# Nanobody changes against a family I36 peptidase inhibitor

The starting nanobody covered a patch of strands, loops and helices on the family I36 peptidase inhibitor from Kibdelosporangium aridum. CDR3 lay along a glycine-rich strand, while CDR1 and CDR2 reached an exposed tryptophan and several aspartates. All structures and binding effects described here were computed, not measured.

Target sequence: MAALGTAAVIFTGTAAAADADTAGRASGGVNPRTGGILADYNGRIIDLSQGWAGATVCMEQDDASVRCYDDVAEYRAAEKVSGLDSQPGTLDLSDCKDGYFCIWDNMGWVGYLHGWRAPGNKELADYGLRDRANGVANKRDKEGRLVDFRTFMRDPVLKVPAGHGDPDLGSRDDYPGGGHWRDKADKVELD

Starting nanobody: QVQLVESGGGLVQAGGSLRLSCAASRRLDSFIFVAWFRQAPGKEREFVAKIRWRDGSTTYGDSVKGRFTISRDNAEYLVYLQMDSLKPEDTAVYYCAATHNFYKTLKEEDYEYWGQGTQVTVSS

Structure prediction before any mutation:
């Protein structure tokens, strides 16, 4: 029953149906149906909260748009990132550009990468990154914080001062209750 | 809580050598830099040497360059300070320190984690 109404919305044929929620929306904006962040990937707009559609790197741009890339090589070429400490084909700390706060979903600054430039609160679920942060780097000039949302408790906070980072949040055993910070963060706060 | 522990200090005659070791309760490869500082009586802590864990690159204070060597053991997660051609002026408490800081790494305030120190005394 409901599926029929959705198809009718689209004149859009089925190839466009995956894009129906994002049609006509600008990268960097919010999908009003999901709350997810919209990104430009391979000439189309995707909703990061719904998955990255094969992208592995997504970076906020100077104009507040978000651009995603298939892999690290494409990203480095497009954004002119020097990989002095990088191995070919593998993300690294140098892939977090100066002036950015970055999260990787795997330890050692690898896996999926997202970088933010602008201050403010970043709800990681909106980026498809809730409970996935494993590496962190703050190359901005102000403090950033990771926040874990807890029911019936004060939300734990991990401060990441300007110029600081950690390749493995699983080594941060200063999490309340004796755990660690791997795969915990729900929000990033950027001053 | 991170705890760093230095070892290898002692008394040595001028011209001699010592090797200091640093271990930590959190593996040292989780930090960006590991460094040695020293403090003579009545003086501020002074930068001696640092190593960036990921690539092994090193930097030395001017007063020790050419005489001291910082190194790491990737298998045991240890950092060493080899001190050669020791002088009475090298007499100090030597501290291991570790930081998550990428950029500011040459001053005491740039390091978040510290050991208790090990005494090195160089007699003339």
């Amino acid at each position: 029953m409901a599926a029929l109404g959705t198809a009718a919305v689209i004149f859009t044929g089925t190839a466009a149906a995956a894009d129906a929620d994002t049609a006509g929306r600008a990268s960097g904006g919010v999908n009003p149906r999901t709350g997810g962040i919209l990104a430009d990937y391979n000439g189309r707009i995707i909703d990061l909260s719904q998955g990255w559609a094969g992208a592995t790197v997504c970076m906020e741009q100077d104009d507040a748009s978000v651009r995603c890339y298939d892999d690290v090589a494409e990203y480095r070429a497009a954004e002119k990132v020097s990989g002095l400490d990088s191995q070919p084909g593998t993300l690294d700390l140098s892939d977090c550009k100066d002036g950015y706060f970055c999260i990787w979903d795997n330890m050692g600054w690898v896996g999926y990468l997202h970088g933010w430039r602008a201050p403010g609160n970043k709800e990681l679920a909106d980026y498809g990154l809730r409970d996935r942060a494993n590496g962190v780097a703050n190359k901005r000039d102000k403090e950033g914080r990771l926040v874990d949302f807890r029911t019936f408790m004060r939300d734990p906070v991990l401060k990441v001062p300007a110029g600081h980072g950690d390749p493995d949040l699983g080594s941060r055993d200063d999490y309340p209750g004796g755990g660690h910070w791997r795969d915990k963060a729900d929000k990033v706060e950027l001053d | 809580q991170v705890q760093l522990v230095e070892s290898g200090g002692g008394l040595v005659q001028a011209g001699g050598s010592l090797r200091l070791s640093c271990a930590a309760s959190r593996r040292l490869d989780s930090f960006i830099f590991v460094a040695w500082f020293r403090q003579a009586p009545g003086k501020e802590r002074e930068f001696v040497a640092k190593i960036r864990w990921r690539d092994g690159s090193t930097t030395y204070g001017d007063s020790v360059k050419g005489r001291f060597t910082i190194s790491r053991d990737n298998a045991e997660y240890l950092v060493y300070l080899q001190m050669d051609s020791l002088k009475p002026e090298d007499t100090a408490v030597y501290y291991c320190a570790a930081t998550h800081n990428f950029y500011k790494t040459l001053k005491e305030e740039d390091y978040e984690y510290w050991g208790q120190g090990t005494q090195v005394t160089v007699s003339s």

Residues are numbered sequentially along each chain, without an antibody numbering scheme. Each mutant was made from and compared with the parent, the best design up to that point.

## N101G

Binder Asn101, in CDR3, packed against target His164. For N101G, predicted binding was flat, and the parent stayed. Glycine only grazed target Gly163 and His164, and binder Phe102 lost its packing on Gly165. The asparagine side chain apparently contributed little.

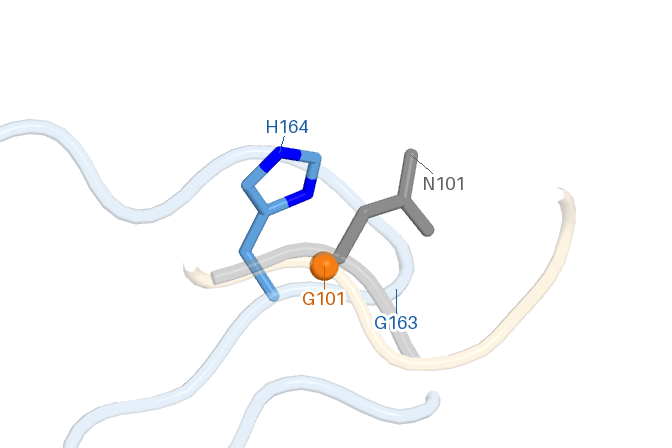
N101G near target Gly163 and His164, with the old side chain gray, the new one orange and target residues blue. Here and below, any dashes link polar atoms that lie close in one sampled model; the text goes by what most predictions agree on, which may be fewer bonds.

## N101I

Isoleucine replaced the same asparagine beside target His164. Predicted binding was greatly diminished, and the change was dropped. No reliable pose emerged. Since glycine was tolerated, a hydrophobic side chain branching close to the backbone may have fitted poorly.

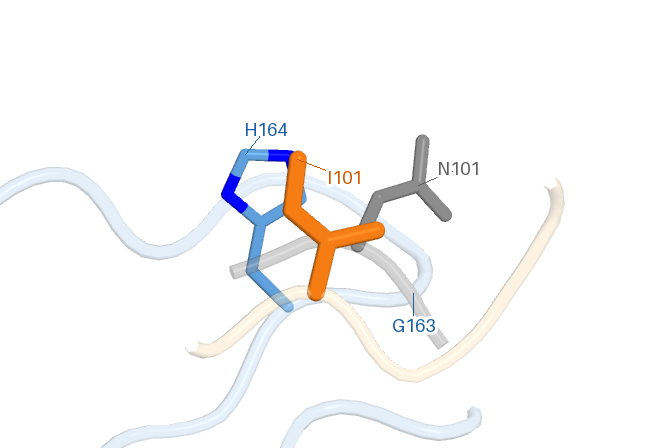
N101I beside target Gly163 and His164.

## R52Y

Binder Arg52, in CDR2, formed a salt bridge with target Asp85. With R52Y, modelled binding improved, and the mutant became the parent. Tyrosine gave up the bridge but packed on target Asp92 and hydrogen bonded to it. A ring with a polar tip probably suited this spot better than a flexible charge.

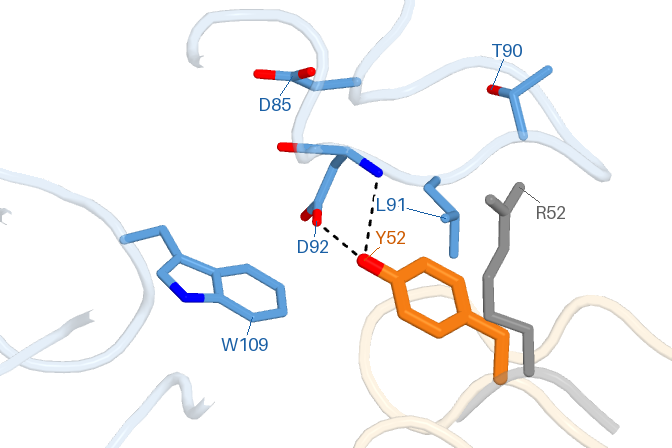
R52Y with target Asp85, Thr90, Leu91, Asp92 and Trp109.

## R26F

Binder Arg26, in CDR1, packed on target Ser171 and formed a salt bridge with Asp173, despite the like charge of nearby Arg172. The prediction for R26F was that binding went sharply down, so arginine stayed. The mutant had no dependable pose, possibly because phenylalanine offered this polar patch neither charge nor hydrogen bonds.

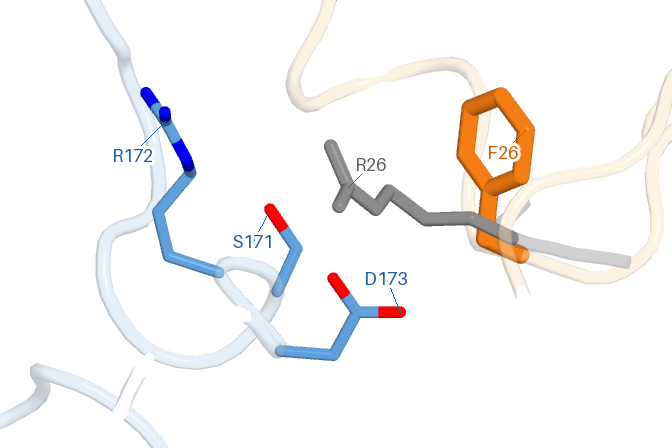
R26F laid onto the parent's pose, with target Ser171, Arg172 and Asp173.

## R54Y

Binder Arg54, in CDR2, packed on target Asp92, Gly108 and Trp109, with a salt bridge to Asp92 and a hydrogen bond to the Gly108 backbone. R54Y enhanced predicted binding and was carried forward.

Tyrosine packed on target Gly108 and Pro167. Binder Tyr52 gained a hydrogen bond to Trp109 and binder Arg26 gained packing on Arg172, while binder Tyr103 lost its packing on Lys139. Glycine and proline offer good surfaces for an aromatic ring, which may have outweighed the lost bridge.

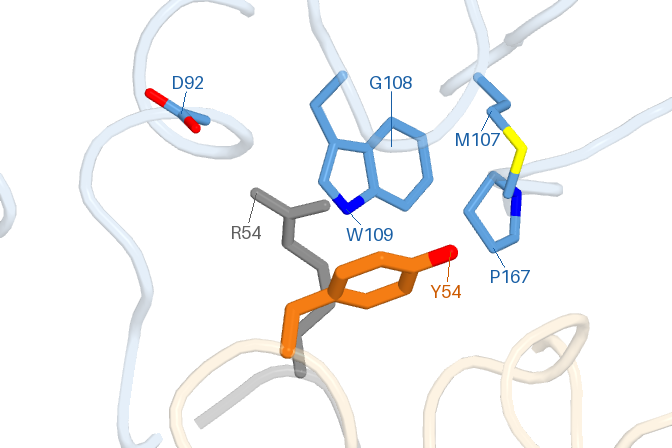
R54Y with target Asp92, Met107, Gly108, Trp109 and Pro167.

## R26K

Binder Arg26 now hydrogen bonded to the target's Ser171 backbone, packed on Ser171 and Arg172, and bridged to Asp173. With R26K, computed binding deteriorated, and the parent stood. Lysine kept only the Ser171 packing. Charge alone seemed insufficient without the reach and multiple donors of arginine's guanidinium group.

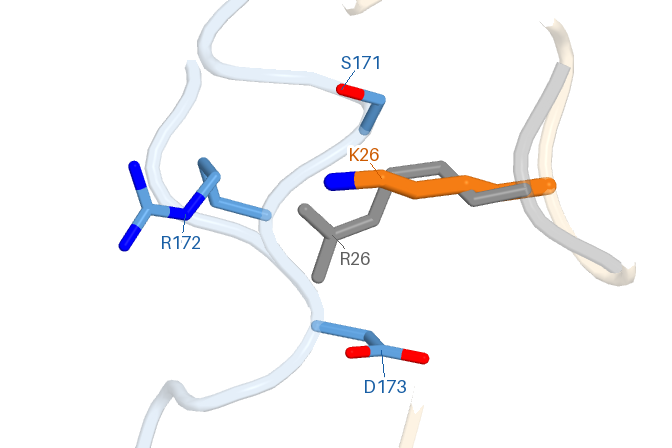
R26K with target Ser171, Arg172 and Asp173.

## I32L

Binder Ile32, in CDR1, packed on target Trp109 and Gly165. Predicted binding for I32L was far down, and isoleucine was retained. Leucine still met Trp109 but traded Gly165 for Pro167. The binder also lost the Tyr52 bond to Trp109 and the Tyr54 packing on Gly108, suggesting that moving the side chain's branch point disturbed the neighboring CDR2 fit.

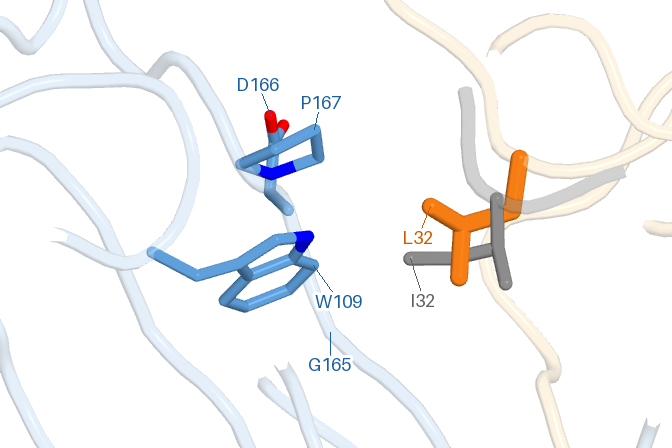
I32L with target Trp109, Gly165, Asp166 and Pro167.

## K50F

Binder Lys50, in CDR2, had no steady contact with the target. K50F diminished modelled binding and was not kept. Phenylalanine made no steady contact either. Binder Glu112 gained packing on target His164, but binder Tyr52 lost its bond to Trp109, so the effect was probably indirect.

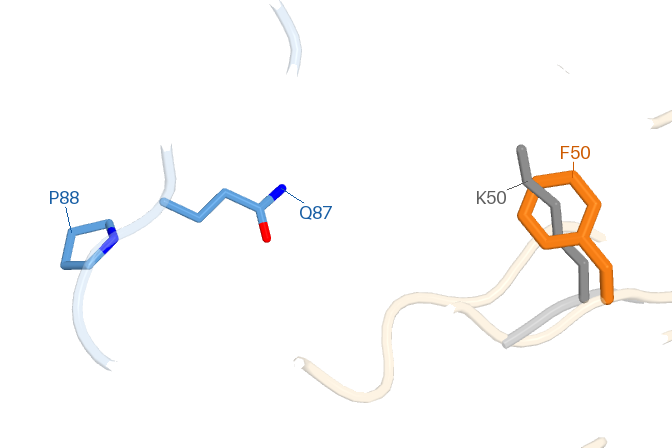
K50F with target Gln87 and Pro88.

## R26T

Threonine replaced binder Arg26, the residue spanning target Ser171, Arg172 and Asp173. Binding was predicted to deteriorate, and the parent remained. Threonine kept only the bond to the Ser171 backbone, and binder Tyr52 lost its bond to Trp109. Like phenylalanine and lysine, it apparently could not reproduce arginine's combination of packing and charge pairing.

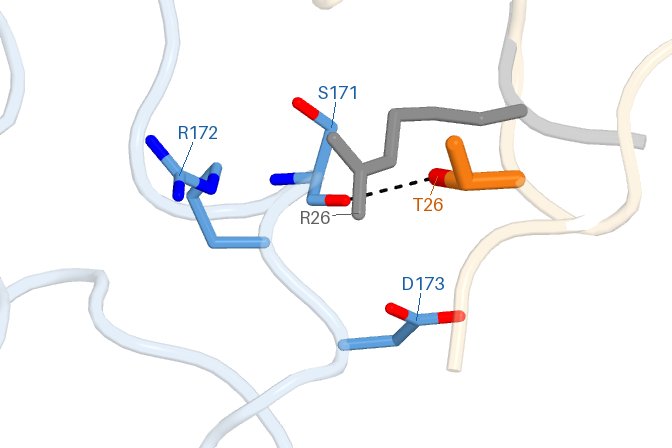
R26T with target Ser171, Arg172 and Asp173.

## T105Q

Binder Thr105, in CDR3, had no lasting target contact. For T105Q, computed binding fell steeply, and the change was discarded. Glutamine also made none, yet binder Ile32 lost its packing on target Gly165, Tyr52 its bond to Trp109, and Tyr54 its packing on Gly108. Threonine may have supported the loop arrangement, though the contacts did not show how.

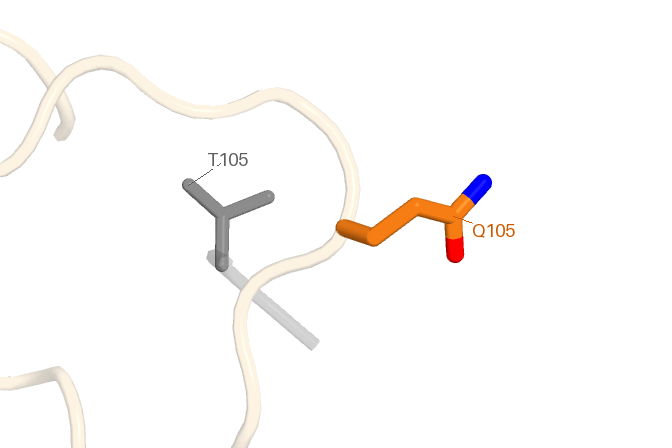
T105Q with the old binder laid onto the new pose and no target residue close enough to draw.

## F31M

Binder Phe31, in CDR1, just brushed target Pro167. F31M weakened predicted binding, so phenylalanine stayed. Methionine had no steady contact, and binder Arg26 lost its hold on target Ser171 and moved away from Arg172. Binder Ser30 gained packing on Arg172, Tyr103 regained Lys139, and Lys50 bonded to the target's Gly89 backbone. The phenylalanine ring may have helped position CDR1.

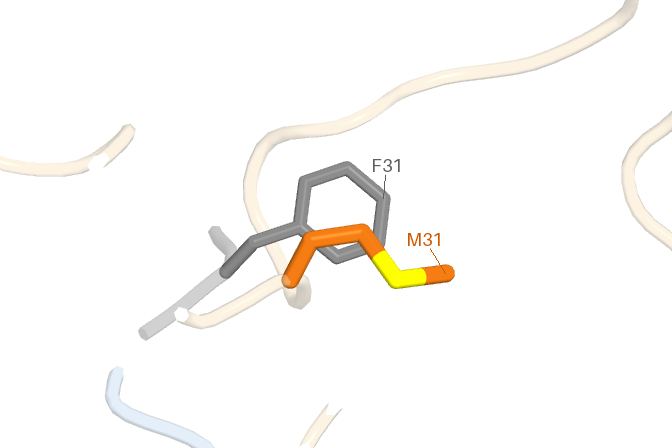
F31M, with no target residue near enough to be shown.

## H100S

Binder His100, in CDR3, paired backbone to backbone with target Gly165, made another hydrogen bond to that backbone, and packed on Asp166. With H100S, modelled binding deteriorated, and the parent was unchanged. Serine kept only the backbone pairing, and binder Arg26 lost its bridge to Asp173. Serine was probably too short to replace the imidazole ring.

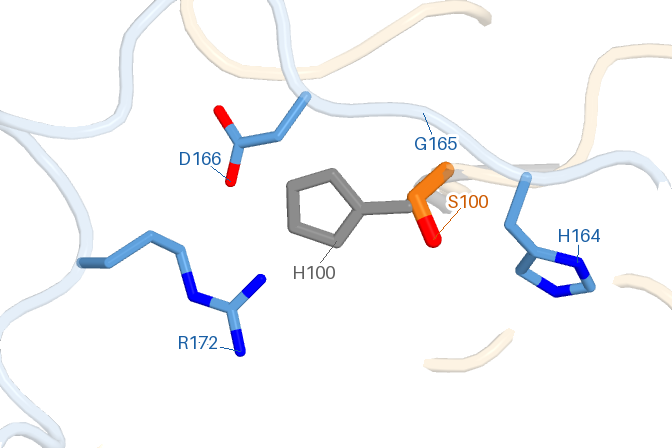
H100S with target His164, Gly165, Asp166 and Arg172.

## Y52T

Binder Tyr52 hydrogen bonded to target Trp109. Predicted binding for Y52T dropped markedly, and tyrosine was kept. Threonine packed on target Leu91 instead. Binder Arg26 lost its contacts with Ser171, which Ser30 now touched, and binder His100 lost its packing on Asp166. A hydroxyl without the ring's reach seemed unable to hold the interface in place.

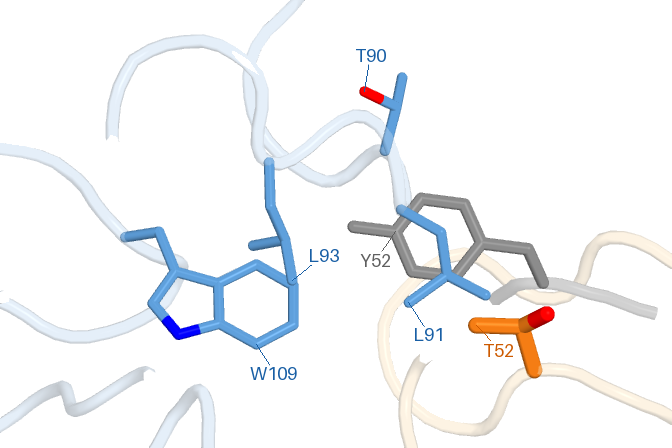
Y52T with target Thr90, Leu91, Leu93 and Trp109.

## D55N

Binder Asp55, in CDR2, lightly touched target Thr90. D55N strengthened computed binding and became the parent. Asparagine made no steady contact in this model, so contacts did not explain the gain. Removing a negative charge from a loop facing target Asp85 and Asp92 may have eased repulsion.

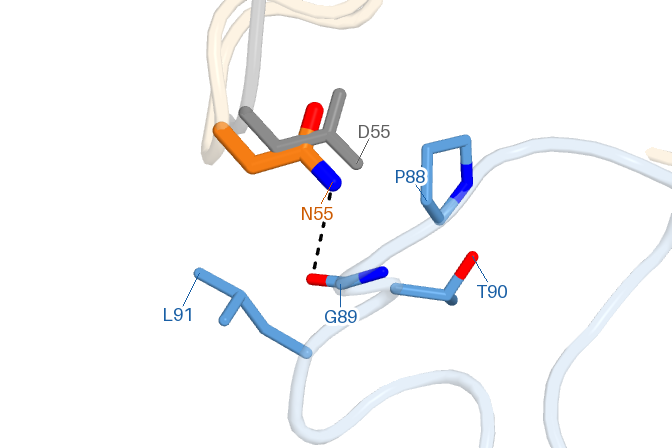
D55N with target Pro88, Gly89, Thr90 and Leu91.

## N101Q

Binder Asn101 still packed on target His164. With N101Q, binding was predicted to improve, and the change was adopted. Glutamine packed on the same histidine, with no new partner. Its longer, flexible polar side chain may have settled there more comfortably, adding something that glycine could not while avoiding isoleucine's branching.

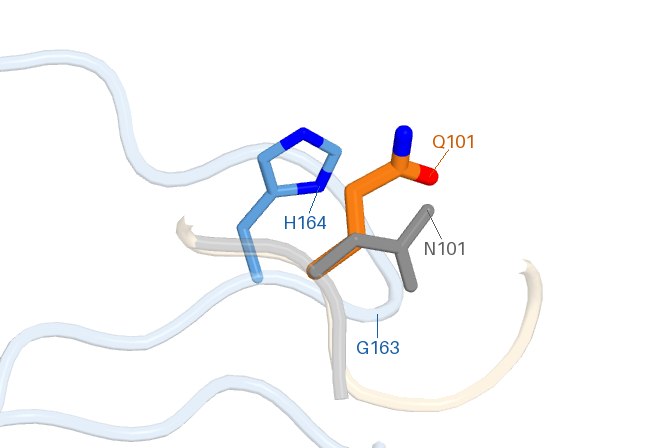
N101Q beside target Gly163 and His164.

## H100V

Valine replaced binder His100, which bonded to target Gly165 and packed on Asp166. Modelled binding was down, and histidine stayed. As with serine, only the backbone pairing survived, and binder Arg26 lost its bridge to Asp173. Binder Glu112 also lost its bond to target His164. Neither a small polar nor a small hydrophobic residue appeared to substitute for the ring.

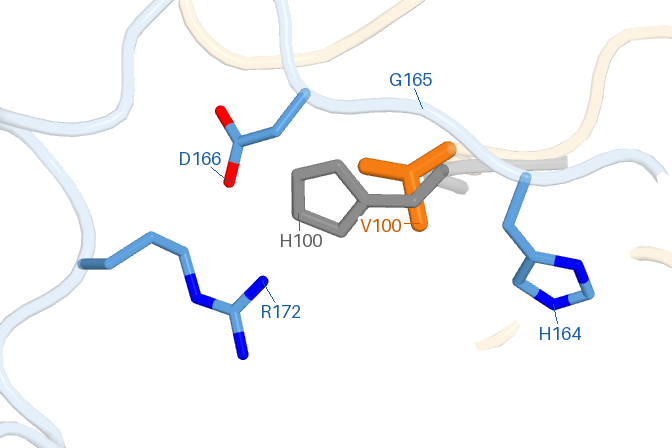
H100V with target His164, Gly165, Asp166 and Arg172.

## F102I

Binder Phe102, in CDR3, packed on target Leu93, Lys139, Gly163, His164 and Gly165, and paired with the Gly163 backbone. F102I enhanced predicted binding and was kept. Isoleucine preserved all of this except the Gly165 packing. A compact, strand-favoring hydrophobe may have fitted better, although no added contact accounted for the gain.

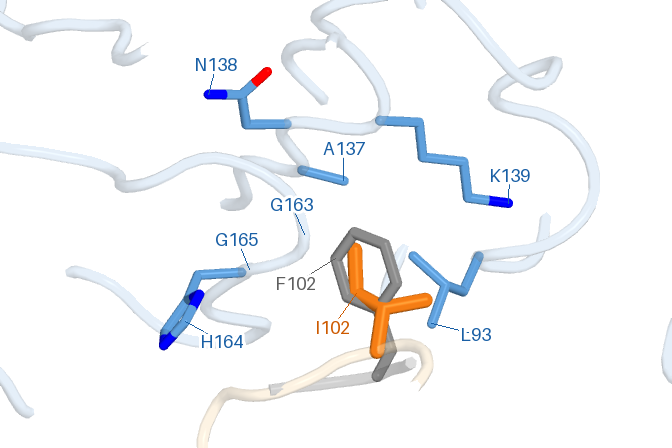
F102I with target Leu93, Ala137, Asn138, Lys139, Gly163, His164 and Gly165.

## The resulting design

The best design carried R52Y/R54Y/D55N/N101Q/F102I. It was predicted to bind far better than the starting nanobody, with a confidently modelled interface.

Final sequence: QVQLVESGGGLVQAGGSLRLSCAASRRLDSFIFVAWFRQAPGKEREFVAKIYWYNGSTTYGDSVKGRFTISRDNAEYLVYLQMDSLKPEDTAVYYCAATHQIYKTLKEEDYEYWGQGTQVTVSS

In this model, binder Asn55 hydrogen bonded to the target's Asp85 backbone, and binder Tyr103 bonded to Asp98 while packing on Lys139 and Gly163. Binder Ile32, Tyr52 and Ile102 all packed on target Leu93.

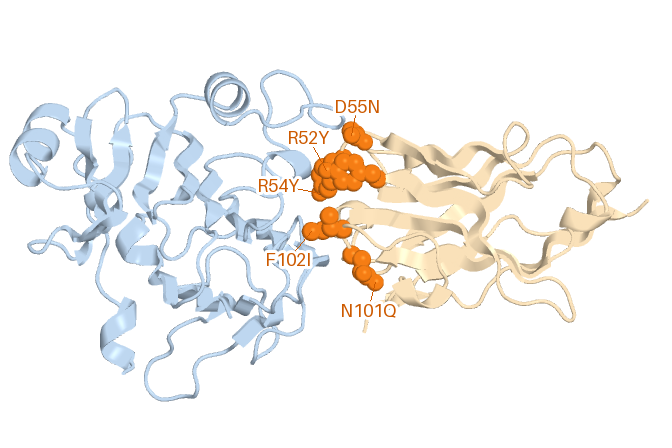
The whole final complex, with the target pale blue, the binder pale orange and side chains that differ from the start as orange spheres.

## What this target wants from a binder

The predictions favored CDR3 backbone pairing with the target strand from Gly163 to Gly165. Along it, they preferred histidine at binder position 100, a flexible polar glutamine at 101 and a compact hydrophobic isoleucine at 102, with binder Tyr103 and Glu112 adding hydrogen bonds.

Around target Trp109, they favored isoleucine at binder position 32, tyrosines over salt-bridging arginines at 52 and 54, and neutral asparagine at 55. The target's Ser171 to Asp173 patch was best served by binder Arg26.

The predictions argued against replacing binder Arg26, putting small residues at 52 or 100, or using leucine at 32 or isoleucine at 101. They also favored leaving binder Phe31, Lys50 and Thr105 alone: these made little direct contact, yet the change tried at each lowered predicted binding.